User: The target is a Bacillus transcription regulation protein: MKKVLSDREKEVAVLIARGLKDVEIARELFISRRRVGELVASIKRKLEIHSRVQIGIAAYFLGLITFEFNFNHGNHEGVAMINS

The starting nanobody, numbered sequentially along its chain, is: QVQLQESGGGLVQPGGSLRLSCAASGFTISSYRMNWVRQAPEKGLEWVSAITFISGSTYYKDSVKGRFTVSRDNAKNTLYLQMNSLKPEDAAQYYCAKRDVTPFGATLYRGQGTQVTVSS

Predicted complex (target, then binder):
């Protein structure tokens, strides 16, 4: 029933979970903002979800990241771990 | 703790080849965008190449396209840069770099570097 996320879709989902906006995602992946939008739409279709927040939750649920909450924004930035 | 150690630099003639290695510890290289950057004397840091974390897509500065190839070995947690057809302008201290991006900014972690010298 559900399709597997492509590697690019997984990358977008991880970066969304890390809190990045589409322009920042485009920069990190060397793609256009339009292409990020297409990948976001594809993720939503494949996972049958409706919102960007749900993409971040899905990345955690699928084991694409582990999240450590970090209140220090300077030299102690939080690091999301990727399991796949 | 994050550690990056570059090796494989040396002296080569124009047109020669070198393969740089970067051994990483304290993190998994396939979880982050990894980069090669370089610095020539009296110049700033220059981005050379990147490999994205899940897909492994590769990107290059125009002046090195077709001559340099970035790759990684996830089992060894090691990043590589194959440099062919080296030119005098490629001479520099080369660093591998881990790029962390958050809503609060981007941080670049790098090792001590390895020197590439190109001379006749």
């Amino acid at each position: 029933m559900k399709k597997v996320l492509s590697d690019r879709e997984k990358e977008v989902a991880v970066l969304i979970a890390r809190g990045l906006k589409d322009v920042e995602i485009a920069r990190e992946l060397f793609i256009s903002r339009r292409r990020v939008g297409e990948l976001v739409a594809s993720i939503k279709r494949k996972l049958e979800i409706h919102s960007r927040v749900q993409i971040g939750i899905a990345a955690y649920f699928l084991g694409l990241i582990t999240f450590e909450f970090n209140f220090n924004h300077g030299n102690h930035e939080g690091v999301a771990m990727i399991n796949s | 703790q994050v550690q990056l150690q570059e090796s494989g630099g040396g002296l080569v003639q124009p047109g020669g080849s070198l393969r740089l290695s970067c051994a990483a510890s304290g993190f998994t290289i396939s979880s982050y965008r990894m980069n090669w950057v370089r610095q020539a004397p009296e110049k700033g840091l220059e981005w050379v190449s990147a490999i994205t974390f899940i897909s492994g897509s590769t990107y290059y500065k125009d002046s090195v396209k077709g001559r340099f190839t970035v790759s990684r070995d996830n089992a060894k947690n090691t990043l590589y840069l194959q440099m062919n057809s080296l030119k005098p302008e490629d001479a520099a201290q080369y660093y591998c770099a881990k790029r962390d991006v958050t809503p609060f900014g981007a941080t670049l972690y790098r090792g001590q570097g390895t020197q590439v010298t190109v001379s006749s």

Expert: All structures and binding outcomes here are computed, and none is measured.

User: What comes of Y to R at position 59 and F to S at 104? Binder Y59 hydrogen-bonds to target R8 and the L29 backbone and rests on F30, while binder F104 has no stable contact.

Expert: The calculation favors this variant, which becomes the current lead. The pose shifts: R59 lies against target F30 and hydrogen-bonds to its backbone, binder S55 and S57 engage target R8, and binder T52 gains contact with F30 as W47 loses it. The new seating may explain the gain, but neither change can be credited alone.

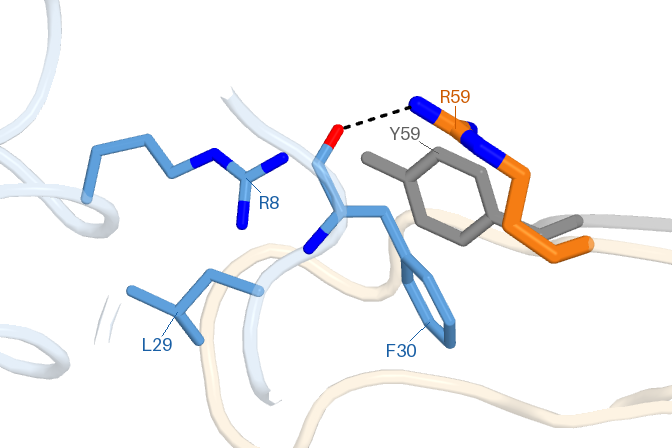
Y to R at position 59 near target R8, L29 and F30, with the old side chain gray, the new one orange and target residues blue. Here and below, any dashes link polar atoms that lie close in one sampled model; the description keeps to bonds found in a majority of the models.

User: What about R to K at position 33 with I to H at 54? R33 touches target F30 and hydrogen-bonds to the R27 backbone, and I54 lies against target D7, K10 and E11.

Expert: This is predicted to weaken binding greatly. No reliable pose emerges, so contacts cannot show which change is responsible.

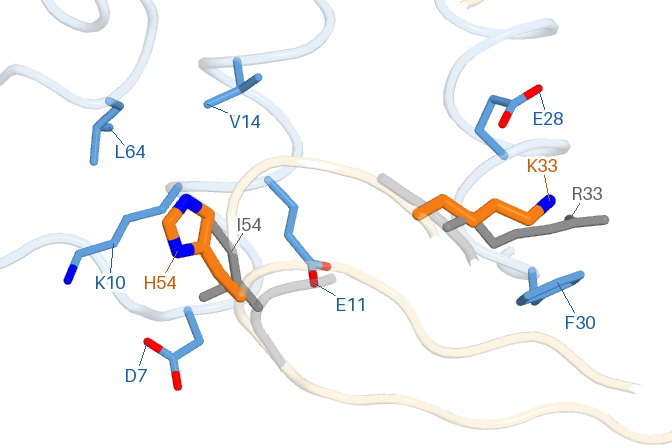
I to H at position 54 and R to K at 33, with target D7, K10, E11, E28 and F30.

User: And T to H at position 52 with G to N at 56? T52 hydrogen-bonds to target E11 and touches L29 and F30, while G56 only grazes E11.

Expert: The variant is far less likely to bind, by the model, which cannot place it with confidence. Both changes add bulk, perhaps crowding CDR2 where it meets target E11.

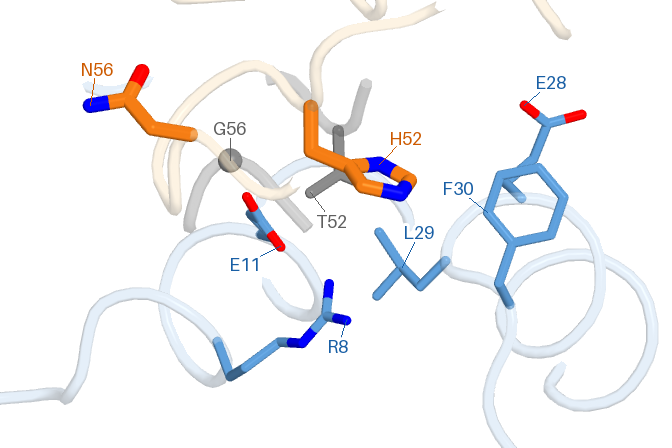
T to H at position 52 and G to N at 56, with target R8, E11, L29 and F30.

User: Suppose R to K at position 33 comes with F to Y at 53. R33 meets target R27 and F30, and F53 covers target E11, V14 and L15.

Expert: That is a much poorer predicted binder, with no trustworthy pose. A hydroxyl may suit the nonpolar V14 and L15 poorly, but K33 now appears in two large losses and is also suspect.

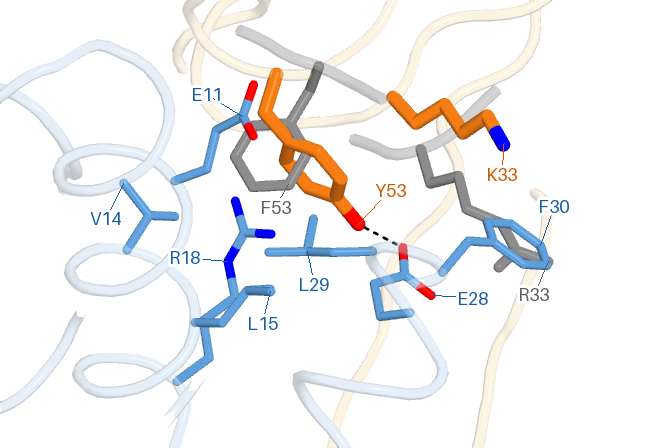
F to Y at position 53 and R to K at 33, with target E11, V14, L15, E28 and F30.

User: How about R to T at position 33 and V to Y at 101? R33 has those same contacts, and V101, in CDR3, touches target L20 and E28.

Expert: The pair is predicted to strengthen binding, and both changes join the current lead. T33 hydrogen-bonds to the target E28 backbone, while Y101 spans target L20, E24 and E28 and hydrogen-bonds to E28. Binder S31 and F53 pick up target I82, and W47 regains F30, though some CDR2 contacts with target R8 and F30 disappear. The ring plausibly covers more surface than valine, but the two effects are not separated.

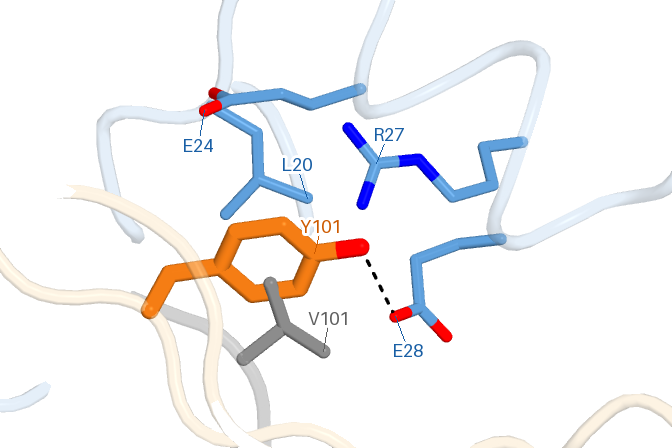
V to Y at position 101, with target L20, E24, R27 and E28.

User: What of T to H at position 52 with R to Y at 59? T52 contacts target E11 and L29, and R59 holds target F30 near the like-charged R8.

Expert: The calculation strongly disfavors it. H52 hydrogen-bonds to target E11 and the L29 backbone, and Y59 rests on F30, but binder F53 loses its backbone hydrogen bond to E11. Histidine may disturb the loop despite making bonds of its own.

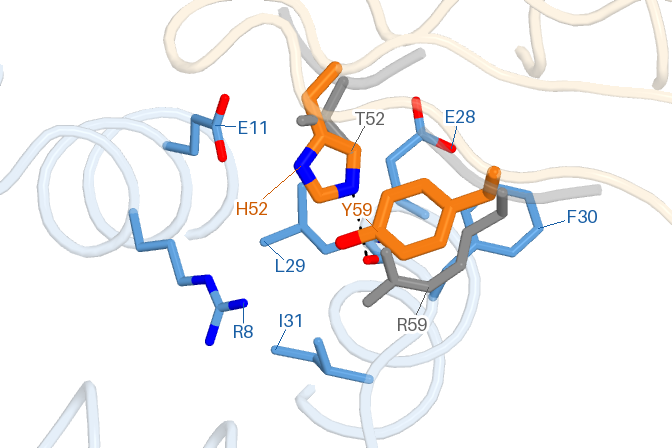
T to H at position 52 and R to Y at 59, with target R8, E11, L29 and F30.

User: How do S to T at position 57 and Y to F at 101 fare? S57 brushes target R8, and Y101 covers target L20, E24 and E28, hydrogen-bonding to E28.

Expert: Predicted binding is about unchanged, so the current lead stays. T57 remains peripheral, and F101 covers the same residues without the hydrogen bond, suggesting that the ring matters more than its hydroxyl.

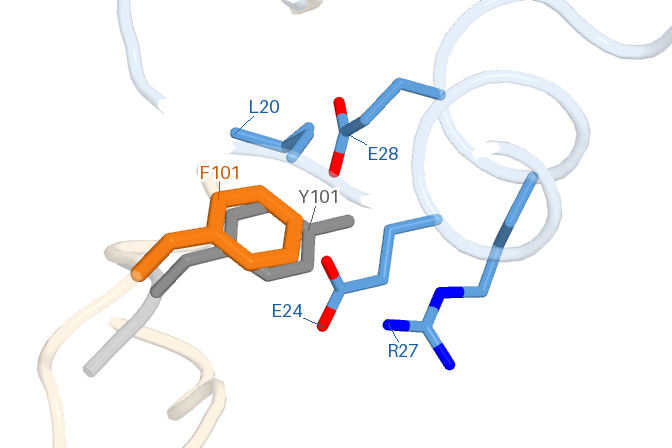
Y to F at position 101, with target L20, E24, R27 and E28.

User: And S to D at position 30 with I to V at 54? S30 skims target I82, and I54 sits against target D7, K10 and E11.

Expert: The calculation has no real preference, and neither change is kept. D30 finds no lasting partner, while V54 retains isoleucine's contacts, including the backbone hydrogen bond to E11. A smaller branched side chain seems sufficient there.

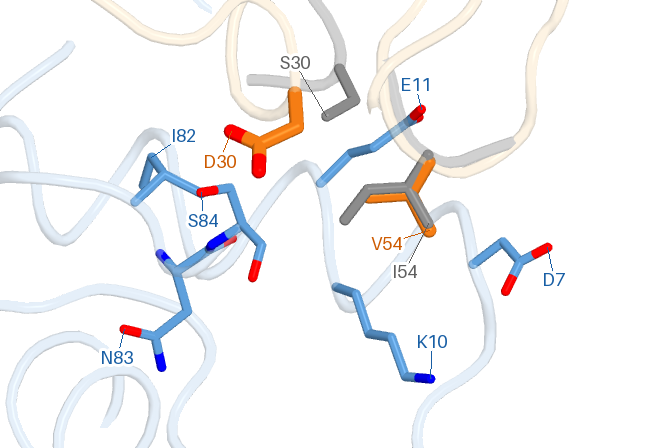
I to V at position 54 and S to D at 30, with target D7, K10, E11 and I82.

User: What happens with T to S at position 52 and Y to V at 101? T52 meets target E11 and L29, and Y101 meets target L20, E24 and E28.

Expert: Binding is predicted to weaken sharply, and the pose is uncertain. Both side chains shrink, so lost packing at either site could be the cause.

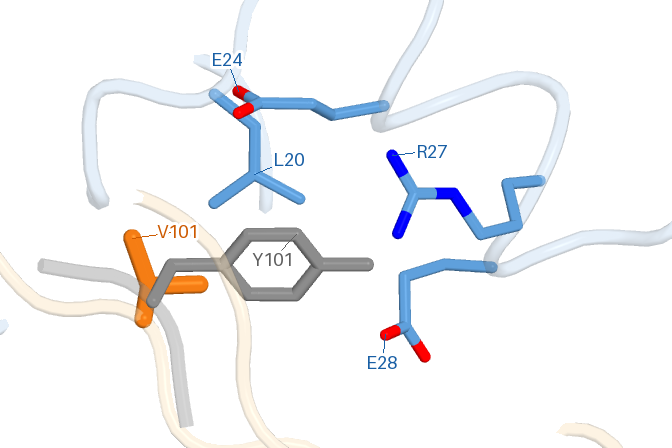
Y to V at position 101, laid onto the current lead's pose, with target L20, E24, R27 and E28.

User: Consider Y to E at position 32 and A to Y at 50. Y32 leans on target R18, and A50 on target F30.

Expert: By the model, this variant is much less likely to bind. E32 puts a negative charge near target E28. Y50 touches target F30, but binder W47 and R59 lose their hold on it. Repulsion and crowding could both contribute.

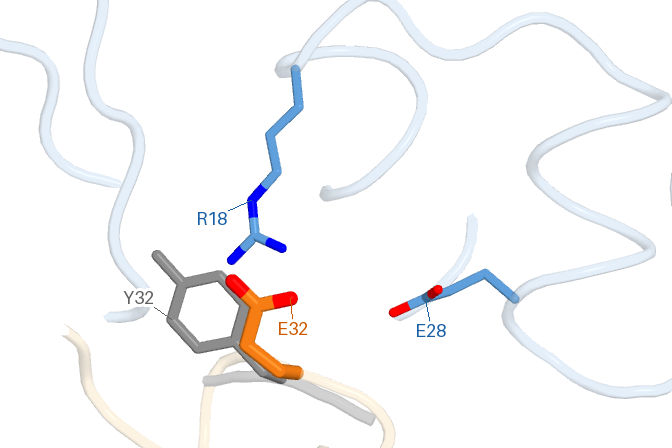
Y to E at position 32, with target R18 and E28.

User: What about S to R at position 31 with R to S at 59? S31 touches target I82, and its backbone hydrogen-bonds to target R18. R59 rests on target F30 and bonds to its backbone.

Expert: The variant is about as likely to bind, by the model, and the current lead stands. R31 keeps the bond to R18, which needs no particular side chain, and S59 still touches F30. Removing a positive charge near target R8 may offset the lost contacts.

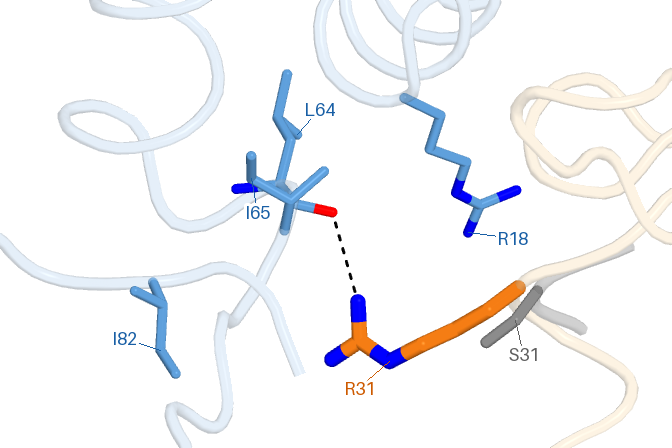
S to R at position 31, with target R18, L64, I65 and I82.

User: And F to I at position 53 with Y to N at 101? F53 contacts target E11, V14, L15 and I82, and Y101 contacts target L20, E24 and E28.

Expert: This pair is heavily disfavored by the calculation. I53 reaches the same residues, but N101 hardly meets L20. The pose shifts, and binder positions 53 and 54 lose their backbone hydrogen bonds to target E11. One or both rings probably help seat the binder.

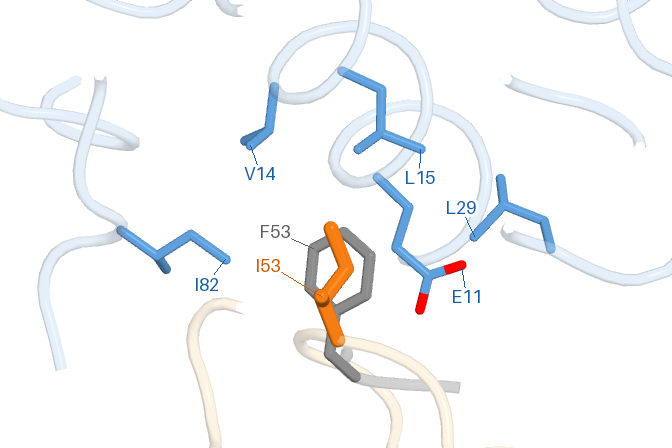
F to I at position 53, with target E11, V14, L15, L29 and I82.

User: How about T to H at position 33 and I to K at 54? T33 bonds to the target E28 backbone, and I54 lies along target D7, K10 and E11.

Expert: The result is a far poorer predicted binder, without a dependable pose. Histidine might fit badly, or lysine might be repelled by target K10, but there are no contacts to confirm either idea.

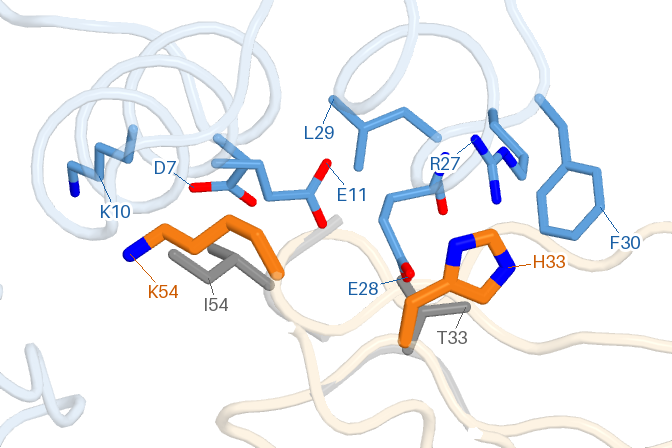
I to K at position 54 and T to H at 33, laid onto the current lead's pose, with target D7, K10, E11 and E28.

User: What of T to S at position 28 with R to Y at 59? Binder T28 has no consistent contact, and R59 holds target F30 close to target R8.

Expert: These changes are predicted to strengthen binding, and the variant becomes the current lead. S28 stays off the interface, while Y59 rests on F30 and hydrogen-bonds to R8, plausibly replacing repulsion with attraction. The opposite change is favored earlier, alongside S104 and a shifted pose, so context may matter. This result also points to H52 as the likelier problem in its pairing with Y59.

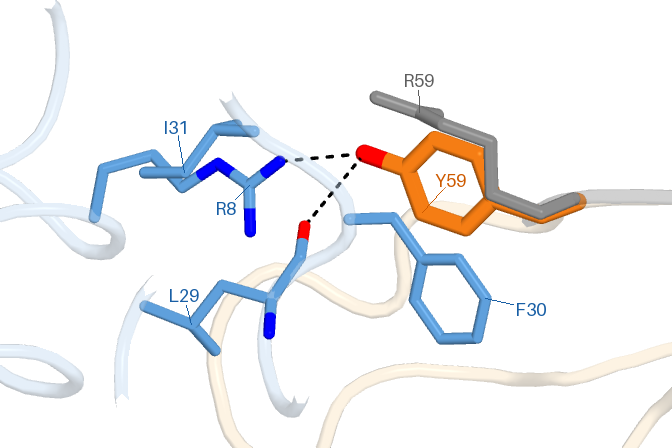
R to Y at position 59, with target R8, L29, F30 and I31.

User: And R to Y at position 99 with T to V at 107? R99 lies against the like-charged target R27, and T107 has no regular partner.

Expert: Predicted binding holds about level, so neither is carried forward. Y99 just brushes target E28, and V107 makes no stable contact. Relief from repulsion may balance the lost packing.

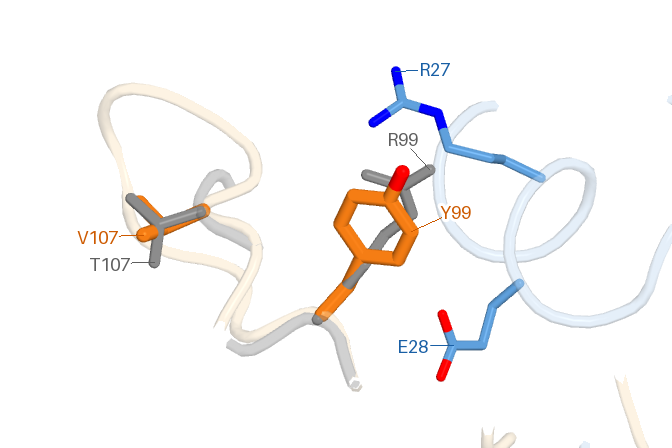
R to Y at position 99 and T to V at 107, with target R27 and E28.

User: How do S to W at position 31 and S to N at 55 fare? S31 meets target R18 and I82. S55 touches target R8 and hydrogen-bonds to E11 through both backbone and side chain.

Expert: The calculation disfavors them. W31 keeps the backbone bond to R18 and reaches target V14, L64 and N83, while N55 retains only its backbone bond to E11. Losing the serine hydroxyl may outweigh the new packing, though tryptophan could itself be a burden.

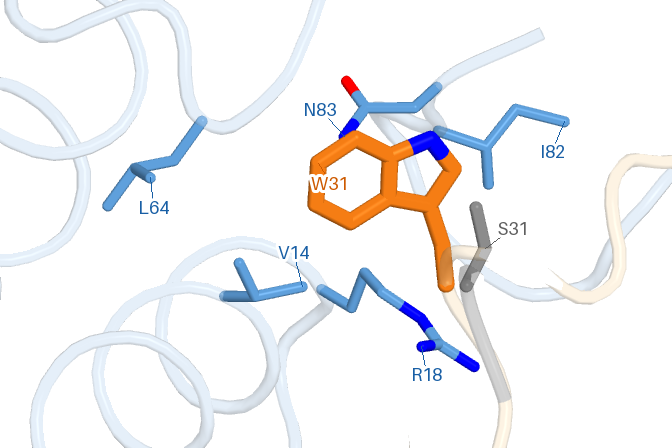
S to W at position 31, with target V14, R18, L64, I82 and N83.

User: Which design is best overall, and what does this target want?

Expert: The best carries T to S at position 28, R to T at 33, V to Y at 101 and F to S at 104, with Y59 as at the start. It is a far better predicted binder than the starting design, with a confidently modelled interface: QVQLQESGGGLVQPGGSLRLSCAASGFSISSYTMNWVRQAPEKGLEWVSAITFISGSTYYKDSVKGRFTVSRDNAKNTLYLQMNSLKPEDAAQYYCAKRDYTPSGATLYRGQGTQVTVSS

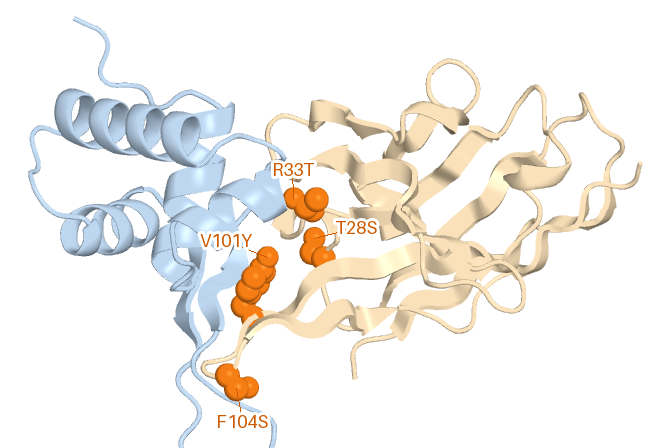
The whole final complex, with the target pale blue, the binder pale orange and side chains that differ from the start as orange spheres.

The predictions favor a CDR2 that surrounds target E11 with hydrogen bonds, from the small hydroxyl side chains of T52 and S55 and the backbone of positions 53 to 55. They favor F53 over target V14 and L15, and isoleucine or valine at 54. Target F30 is best met by binder W47, a small A50 and Y59, which also bonds to target R8. Elsewhere, they prefer binder Y32 against target R18, T33 at the target E28 backbone, and an aromatic ring at 101 across target L20, E24 and E28. Binder positions 30, 57, 99 and 107 appear more tolerant.

Because the changes come in pairs, individual penalties remain inferences. With that caution, the predictions favor avoiding bulk at binder positions 50 and 52, negative charge at 32, lysine or histidine at 33 and 54, and loss of the hydroxyl at 55 or the rings at 53 and 101.